The target is GrpE from Actinomycetes, a nucleotide exchange factor for the chaperone DnaK. The site spans a helical surface, neighboring strands and a loop rich in acidic and aromatic residues.

Target sequence: MNKERLEITEPALRRLLEERTADLQRVKAEYDNYRKQVRRDRMAVREIAVANVLRALLPVLDAVDRMCVHEPITPGPNDVTDALHTQLGALGLQSFGEKGDAFDPAFHDAVAHHVSSDADRLTCSQVLRLGYRVGDHLLRPAHVEVTGPPRPDGNPRPGLGTGS

Starting nanobody sequence: QVQLVESGGGLVQPGGSLRLSCAASGRGFAIIELNWVRQPPGKGLEWVSGIGYNSAETVYADSVEGRFTIIRDNDKKMVYLQMTSLKTEDTAVYYCAKDTGGRRKRPEYFRSEGQGTQVTVSS

In silico complex, binder last:
Amino acid sequence: MNKERLEITEPALRRLLEERTADLQRVKAEYDNYRKQVRRDRMAVREIAVANVLRALLPVLDAVDRMCVHEPITPGPNDVTDALHTQLGALGLQSFGEKGDAFDPAFHDAVAHHVSSDADRLTCSQVLRLGYRVGDHLLRPAHVEVTGPPRPDGNPRPGLGTGS
Amino acid sequence: QVQLVESGGGLVQPGGSLRLSCAASGRGFAIIELNWVRQPPGKGLEWVSGIGYNSAETVYADSVEGRFTIIRDNDKKMVYLQMTSLKTEDTAVYYCAKDTGGRRKRPEYFRSEGQGTQVTVSS
Repeated sequence: MNKERLEITEPALRRLLEERTADLQRVKAEYDNYRKQVRRDRMAVREIAVANVLRALLPVLDAVDRMCVHEPITPGPNDVTDALHTQLGALGLQSFGEKGDAFDPAFHDAVAHHVSSDADRLTCSQVLRLGYRVGDHLLRPAHVEVTGPPRPDGNPRPGLGTGS
Repeated sequence: QVQLVESGGGLVQPGGSLRLSCAASGRGFAIIELNWVRQPPGKGLEWVSGIGYNSAETVYADSVEGRFTIIRDNDKKMVYLQMTSLKTEDTAVYYCAKDTGGRRKRPEYFRSEGQGTQVTVSS
């Protein structure tokens, strides 16, 4: 029976132990880094899920906005609206796109463009629909009409695009 | 929808402290990011600080970081600007303003919401 025998001296055993210890430390460090990445990825998924749920609620917020335009403010509906806003705000929901806001194409969709010689910059002159974001996630842009100074060609254009 | 009124300005010596107040009324306070902007004499608007509904979401201009603290009290619908270590270059009319939705707080996109409150820092 011809077996491969390794004559292991105490120094050779010490070197082998040191090598296996370093390997274990390296594998542990790799595992710890992997765990950190998995945790980070799970947090990102949760943020997207919250954003998706909030995006689905935007029609409810639009209905609340329409209610406030067409009805006198009363304590009952006002209390419900305030409670809703409080809870959504605590989740990080923020609204934007009010009359008088400076136009920002990253957050506002201009559906009409008006010209005024008194304007010094593009501003939201009418708000058709509020925009919303949660943290860094844009849920939807605001729909606005904008007013600004005369353009180089001197003529205002009709509304933007063929859609809404 | 949210109406904003500023108060609490005054005359103070360099190194002094002052707290500005912004009272909000109307609907939607809890879902609006609020900001302080200022207009120094003879200059345009300069963004100072912003805060979301979650108080941990505070941001400051480099010129005021470490000296100014923005605070939000959602129960009272109030936002405050606690100013310390005031300098003569902090002299301005201070305005409370709603965010336009942009990530960077650029003063050219803000409009004054009210009359503002005057802060004067002079020796």

All structures and binding effects here are computed, with no experimental measurements behind them. Numbering is sequential along each chain, not by an antibody scheme. Mutations are always in the binder, and each variant is compared with the baseline, the best design so far.

## Variant 1

What does Gly28→Ile/Glu33→Asn/Glu108→Gln do?

Prediction: It underperforms badly in silico. In the baseline, binder Glu33 forms a salt bridge with target Arg133, which neutral asparagine cannot keep. The variant has no reliable placement, however, and no single mutation can be blamed.

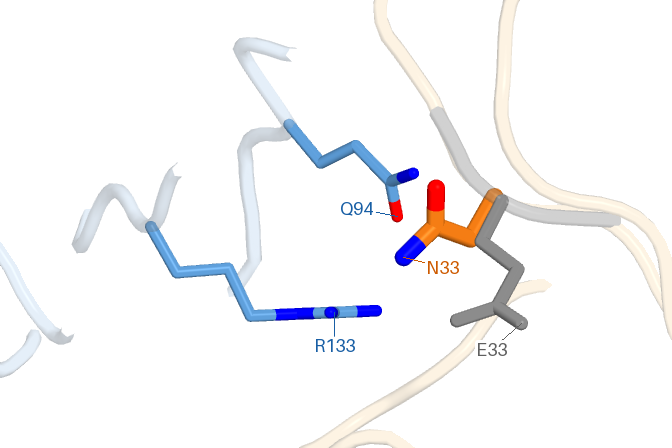
Glu33→Asn overlaid on the earlier pose, with the old side chain gray, the new orange, and target Gln94 and Arg133 blue. Dashes in these pictures mark polar contacts in a single prediction; the text goes by what most predictions agree on, which may be fewer bonds.

## Variant 2

How does Gly102→Asp fare?

Prediction: It is strongly disfavored by the calculation, which finds no convincing binding mode. Binder Gly102 only grazes target Phe107, so the loop may need glycine's small size or flexibility, or may tolerate a negative charge poorly here.

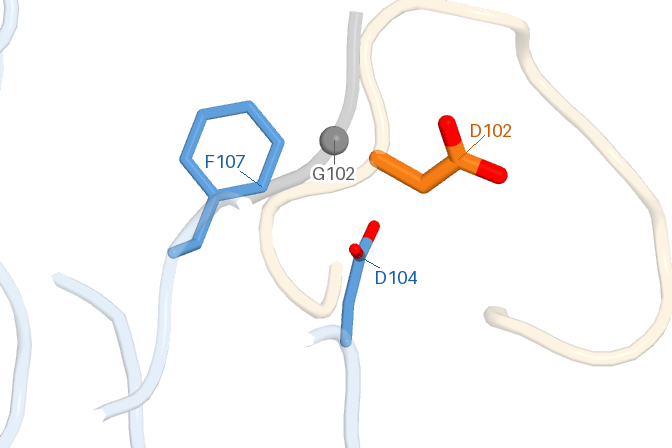
Gly102→Asp beside target Asp104 and Phe107.

## Variant 3

What follows from Thr58→Ala?

Prediction: Predicted affinity increases, making this the baseline. Neither side chain makes steady contact with the target, so the effect is probably indirect. Elsewhere, binder Tyr53 gains packing against target Thr86, and the backbone of binder Gly101 gains a hydrogen bond to target Arg133.

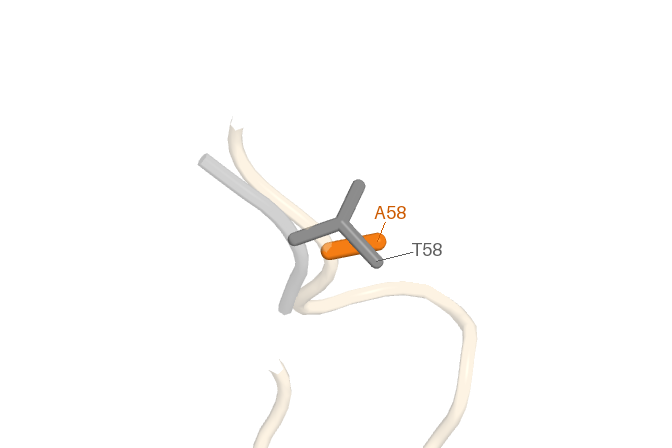
Thr58→Ala, with no target residue near enough to draw.

## Variant 4

How does Glu33→Trp/Thr100→Met/Arg111→Trp compare?

Prediction: It is predicted to weaken binding. Binder Trp33 rests against target Gln94 but gives up the salt bridge to target Arg133. Binder Met100 loses threonine's backbone hydrogen bond to target His108, and Trp111 loses arginine's salt bridges to target Glu98 and Asp101. Bulky nonpolar groups seem poor replacements along this acidic loop.

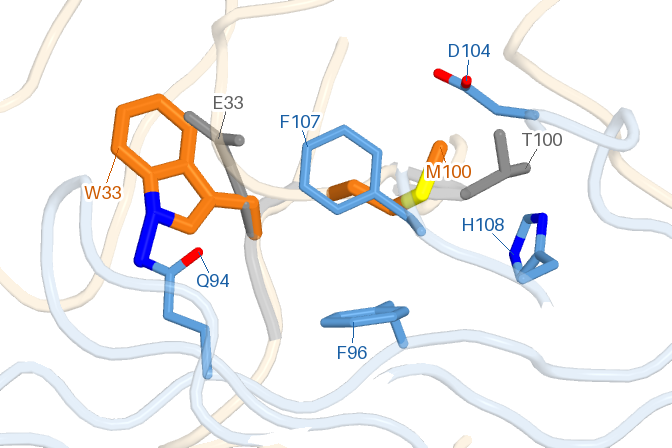
Thr100→Met and Glu33→Trp near target Gln94, Phe96 and His108, with the old binder overlaid on the new pose.

## Variant 5

What happens with Ile31→Val/Gly101→Trp/Arg111→Glu?

Prediction: Predicted affinity decreases sharply, and no dependable complex emerges. Binder Ile31 had nestled among target His85, Leu88, Leu93 and Ser95, and valine offers less surface to bury. Glutamate at binder position 111 would face the acids that arginine paired with. Repulsion is plausible, though inseparable from the other changes.

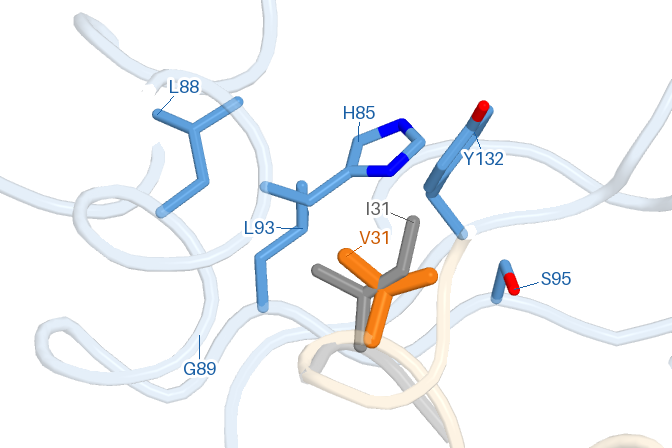
Ile31→Val overlaid on the earlier pose among target His85, Leu88, Leu93 and Ser95.

## Variant 6

What is the effect of Ile32→Leu/Gly52→Asn/Tyr53→Phe?

Prediction: The combination is predicted to be harmful. Binder positions 32 and 52 remain marginal contacts, and Phe53 covers target Thr86, Gly89 and Ala90 just as tyrosine did. The contacts do not explain the decline.

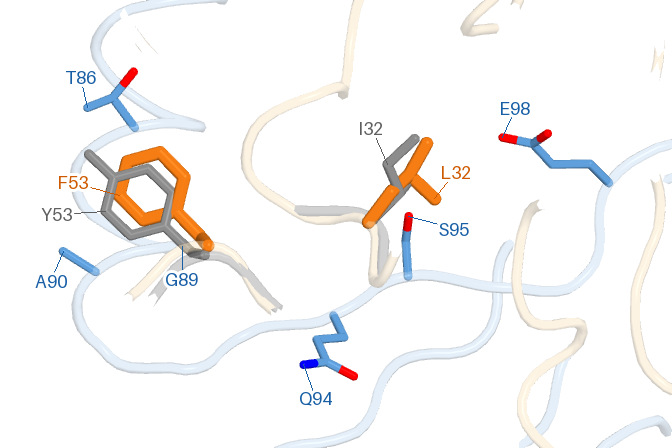
Tyr53→Phe and Ile32→Leu with target Thr86, Gly89, Ala90 and Ser95.

## Variant 7

Where does Asp99→Trp/Gly101→Met/Glu108→Gln lead?

Prediction: This variant underperforms in silico. Binder Met101 gains packing against target Phe107, but positions 99 and 101 lose their salt bridge and hydrogen bond to target Arg133. Backbone hydrogen bonds from binder positions 100 and 108 to target His108 and Arg121, respectively, also disappear. The added packing apparently cannot repay these losses.

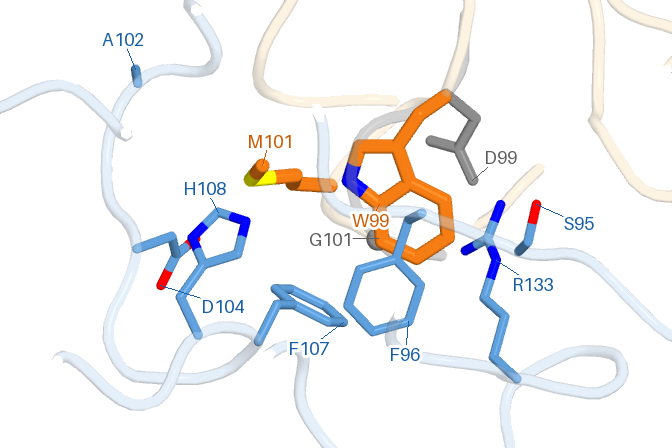
Gly101→Met and Asp99→Trp near target Phe96, Phe107 and Arg133, with the old binder overlaid on the new pose.

## Variant 8

How does Ile31→Gln/Thr100→Gln/Gly101→Val perform?

Prediction: It is predicted to weaken binding greatly. Binder Gln31 keeps the backbone pairing with target Ser95 and bonds to the backbone of target His85, but loses target Leu88 and Leu93, suggesting that a polar amide suits this patch poorly. Binder Gln100 and Val101 find new loop contacts while surrendering hydrogen bonds to target His108 and Arg133, which may also contribute.

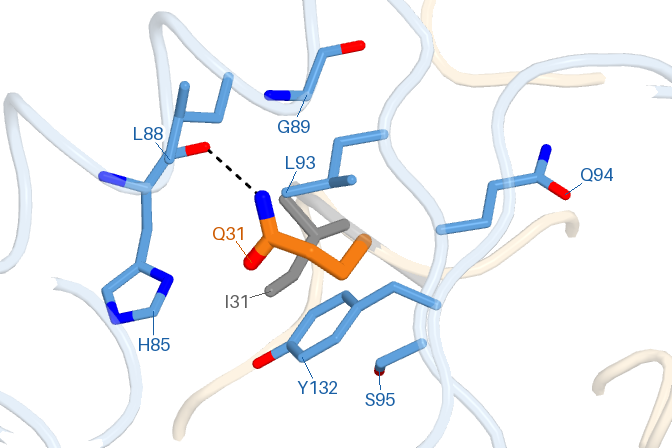
Ile31→Gln among target His85, Leu88, Leu93 and Ser95.

## Variant 9

What does Lys98→Tyr change?

Prediction: The calculation heavily disfavors it and cannot place the binder with confidence. Binder Lys98 had formed a salt bridge with target Glu98. Because this mutation stands alone, it suggests that the position needs a positive charge, a slender side chain, or both.

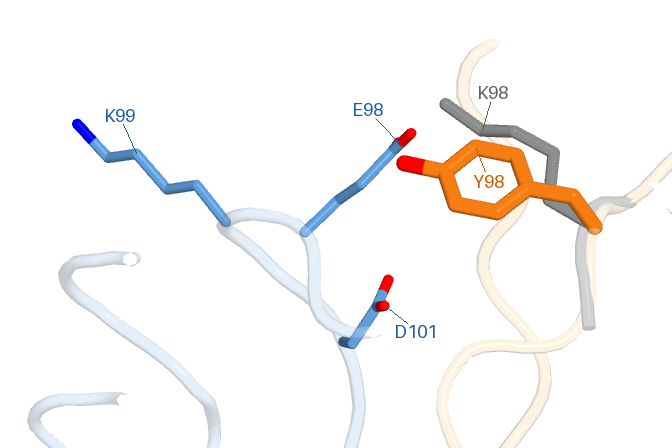
Lys98→Tyr overlaid on the earlier pose near target Glu98, Lys99 and Asp101.

## Variant 10

What comes of Arg27→Ser/Ile31→Leu/Thr100→Asp?

Prediction: Predicted affinity decreases. The short binder Ser27 loses arginine's packing against target Cys68 and Thr81, while Leu31 retains most of isoleucine's contacts. Binder Asp100 exchanges a hydrogen bond to target His108 for one to target Ala102, and sets an acid against target Asp101, which may be costly.

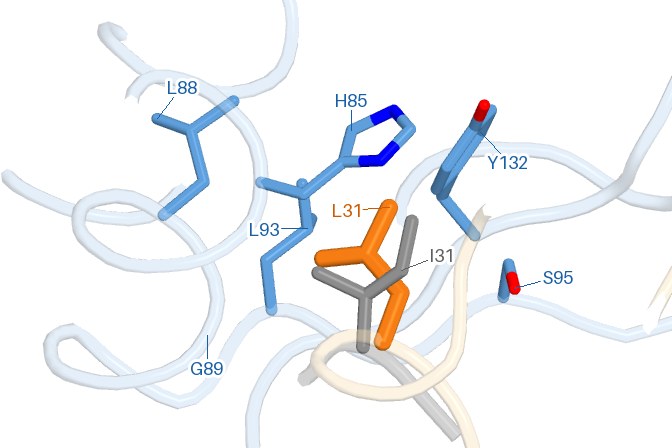
Ile31→Leu with target His85, Leu88, Leu93 and Ser95.

## Variant 11

How does the design respond to Tyr53→Asn?

Prediction: The mutation is predicted to be harmful. The binder's ring had lain across target Thr86, Gly89 and Ala90. Asparagine hydrogen-bonds to the target backbone at Gly89 and Leu93 but packs only against Gly89. Broad coverage seems worth more here than the added bonds.

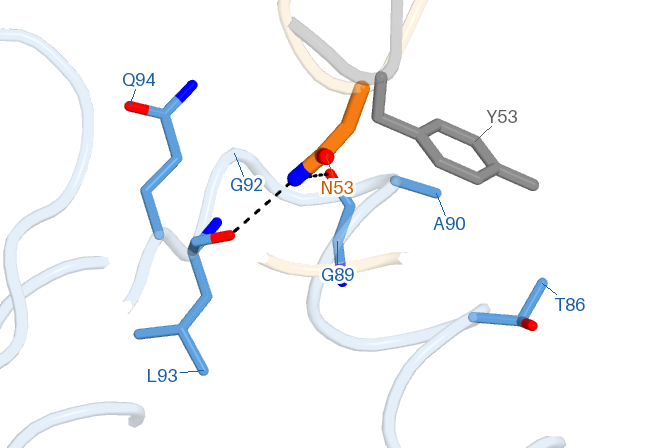
Tyr53→Asn beside target Thr86, Gly89, Ala90 and Leu93.

## Variant 12

What results from Arg27→Thr/Gly28→Leu/Arg111→Asp?

Prediction: It underperforms by a wide margin in silico, leaving no trustworthy pose. The binder gives up one arginine that lay against target Cys68 and Thr81 and another that paired with target Glu98 and Asp101. As in variant 5, an acid at binder position 111 may be repelled, but its effect is not isolated.

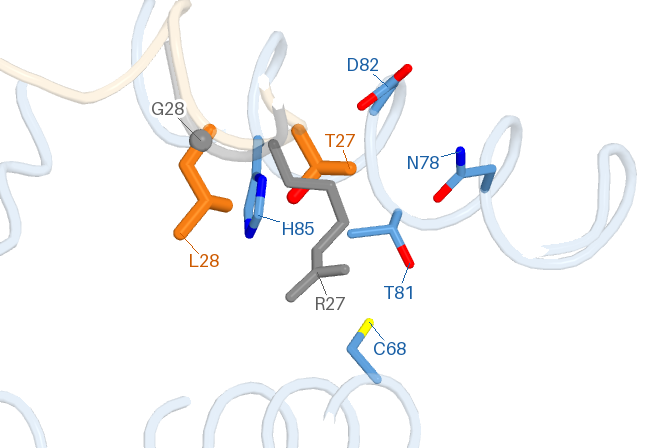
Arg27→Thr and Gly28→Leu overlaid on the earlier pose near target Cys68, Thr81 and His85.

## Variant 13

How does Ile32→Thr/Glu33→Arg/Thr100→Ser fare?

Prediction: It outperforms the baseline in silico and replaces it. Binder Ser100 preserves threonine's contacts with target Asp101 and His108, and binder Thr32 stays peripheral. Binder Arg33 leans on target Gln94, so glutamate's salt bridge to target Arg133 appears dispensable. Target Asp104 also switches partners, from binder Arg104 to Arg103. No one mutation can be credited.

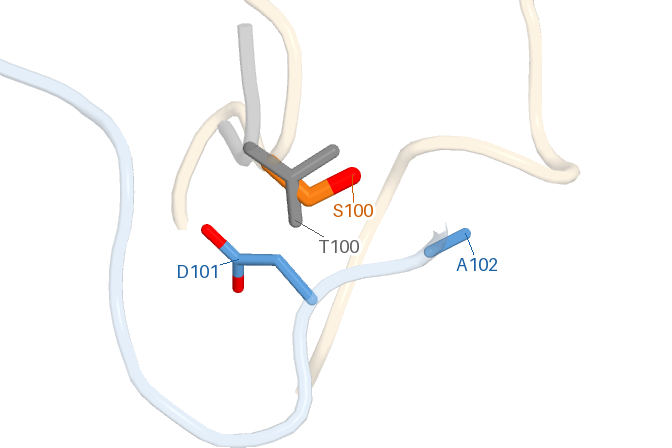
Thr100→Ser beside target Asp101 and Ala102.

## Variant 14

What does Ser55→Pro/Arg103→Leu/Phe110→Tyr do?

Prediction: It is predicted to strengthen binding and becomes the baseline. Binder Leu103 lets go of target Asp104, but binder Arg104 resumes that salt bridge. Binder Tyr110 gains a backbone hydrogen bond to target Arg121. Binder position 55 has no steady contact before or after, though proline might stiffen its loop.

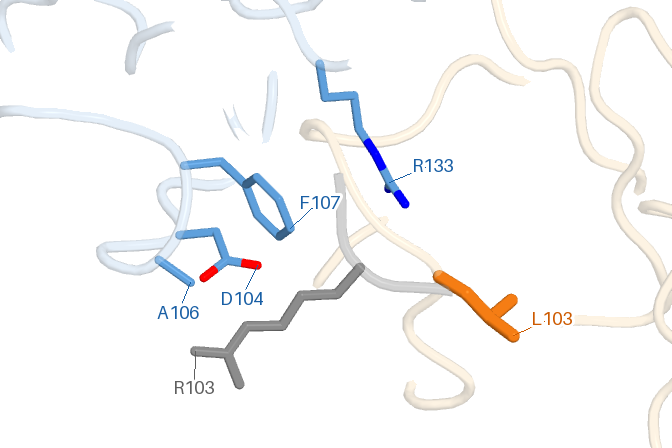
Arg103→Leu near target Asp104, Phe107 and Arg133.

## Variant 15

What happens with Asp99→Ser/Ser100→Val/Arg111→Leu?

Prediction: Predicted affinity decreases steeply. Binder Ser99 drops a hydrogen bond to target Gln94, and Val100 loses those to target Ala102 and His108. Binder Leu111 keeps none of arginine's contacts with target Lys99, Gly100 and Asp101. Stripping polar partners from this loop is the likely cost.

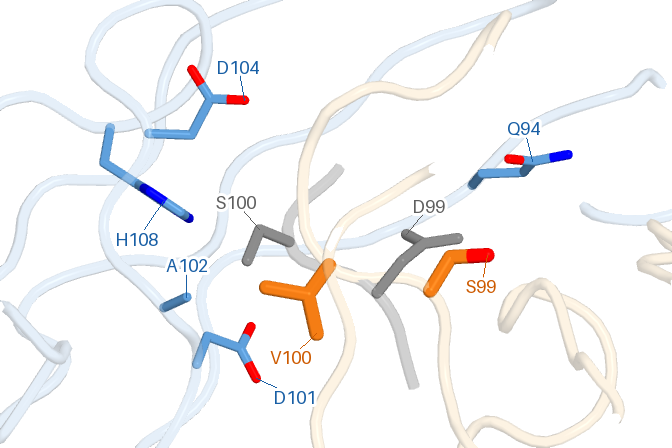
Ser100→Val and Asp99→Ser with target Gln94, Asp101, Ala102 and His108.

## Variant 16

What is the effect of Asp99→Val?

Prediction: It is favored by the calculation and is kept. Valine gives up aspartate's hydrogen bond to target Gln94 and only brushes target Phe96, while binder Ser100 regains packing against target Asp101. Removing a negative charge near the acidic loop may help, although variants 7 and 15 also removed it, alongside other mutations, and underperformed.

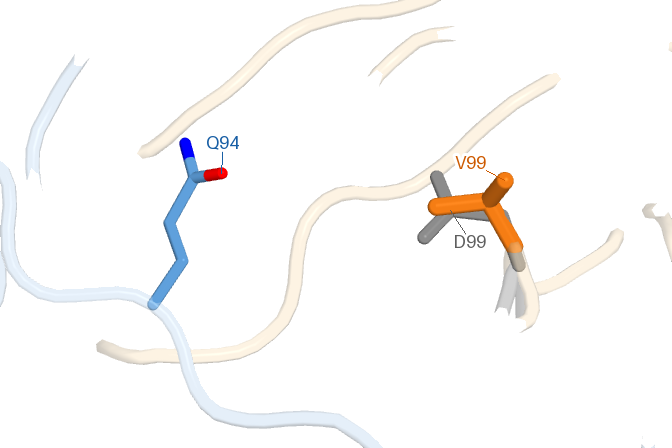
Asp99→Val beside target Gln94.

## What this target wants

Variant 16 is the overall best, far outperforming the start in silico with a confidently predicted interface. It carries Ile32→Thr/Glu33→Arg/Ser55→Pro/Thr58→Ala/Asp99→Val/Thr100→Ser/Arg103→Leu/Phe110→Tyr.

Final sequence: QVQLVESGGGLVQPGGSLRLSCAASGRGFAITRLNWVRQPPGKGLEWVSGIGYNPAEAVYADSVEGRFTIIRDNDKKMVYLQMTSLKTEDTAVYYCAKVSGGLRKRPEYYRSEGQGTQVTVSS

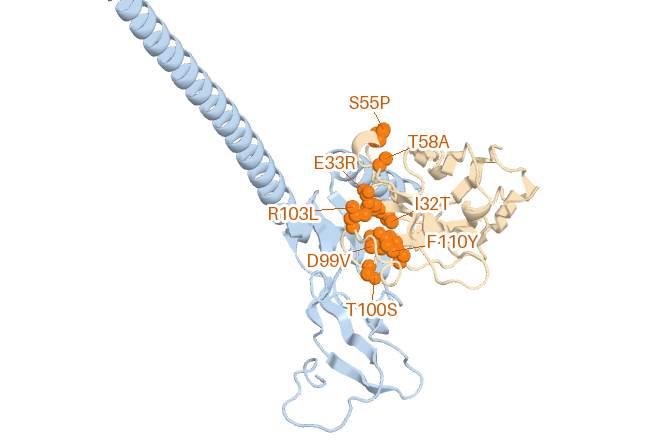
The final complex, with the target pale blue, the binder pale orange and the side chains changed from the start as orange spheres.

On the helical side, the predictions favor packing: binder Ile31 against target Leu88 and Leu93, with its backbone paired to target Ser95; binder Tyr53 across target Thr86, Gly89 and Ala90; and the long binder Arg27 reaching target Cys68 and Thr81.

Along the acidic loop, they favor positive binder residues, with Lys98, Arg104 and Arg111 serving target Glu98, Asp101 and Asp104. Between these, the preferred binder has valine at 99, a small hydroxyl side chain at 100, and glycines at 101 and 102.

The clearest substitutions to avoid, each tested alone, are Tyr53→Asn, Lys98→Tyr and Gly102→Asp. Combined mutations also argue, less directly, against a polar residue at binder position 31, bulk at 100 or 101, and loss of the positive charge at 111.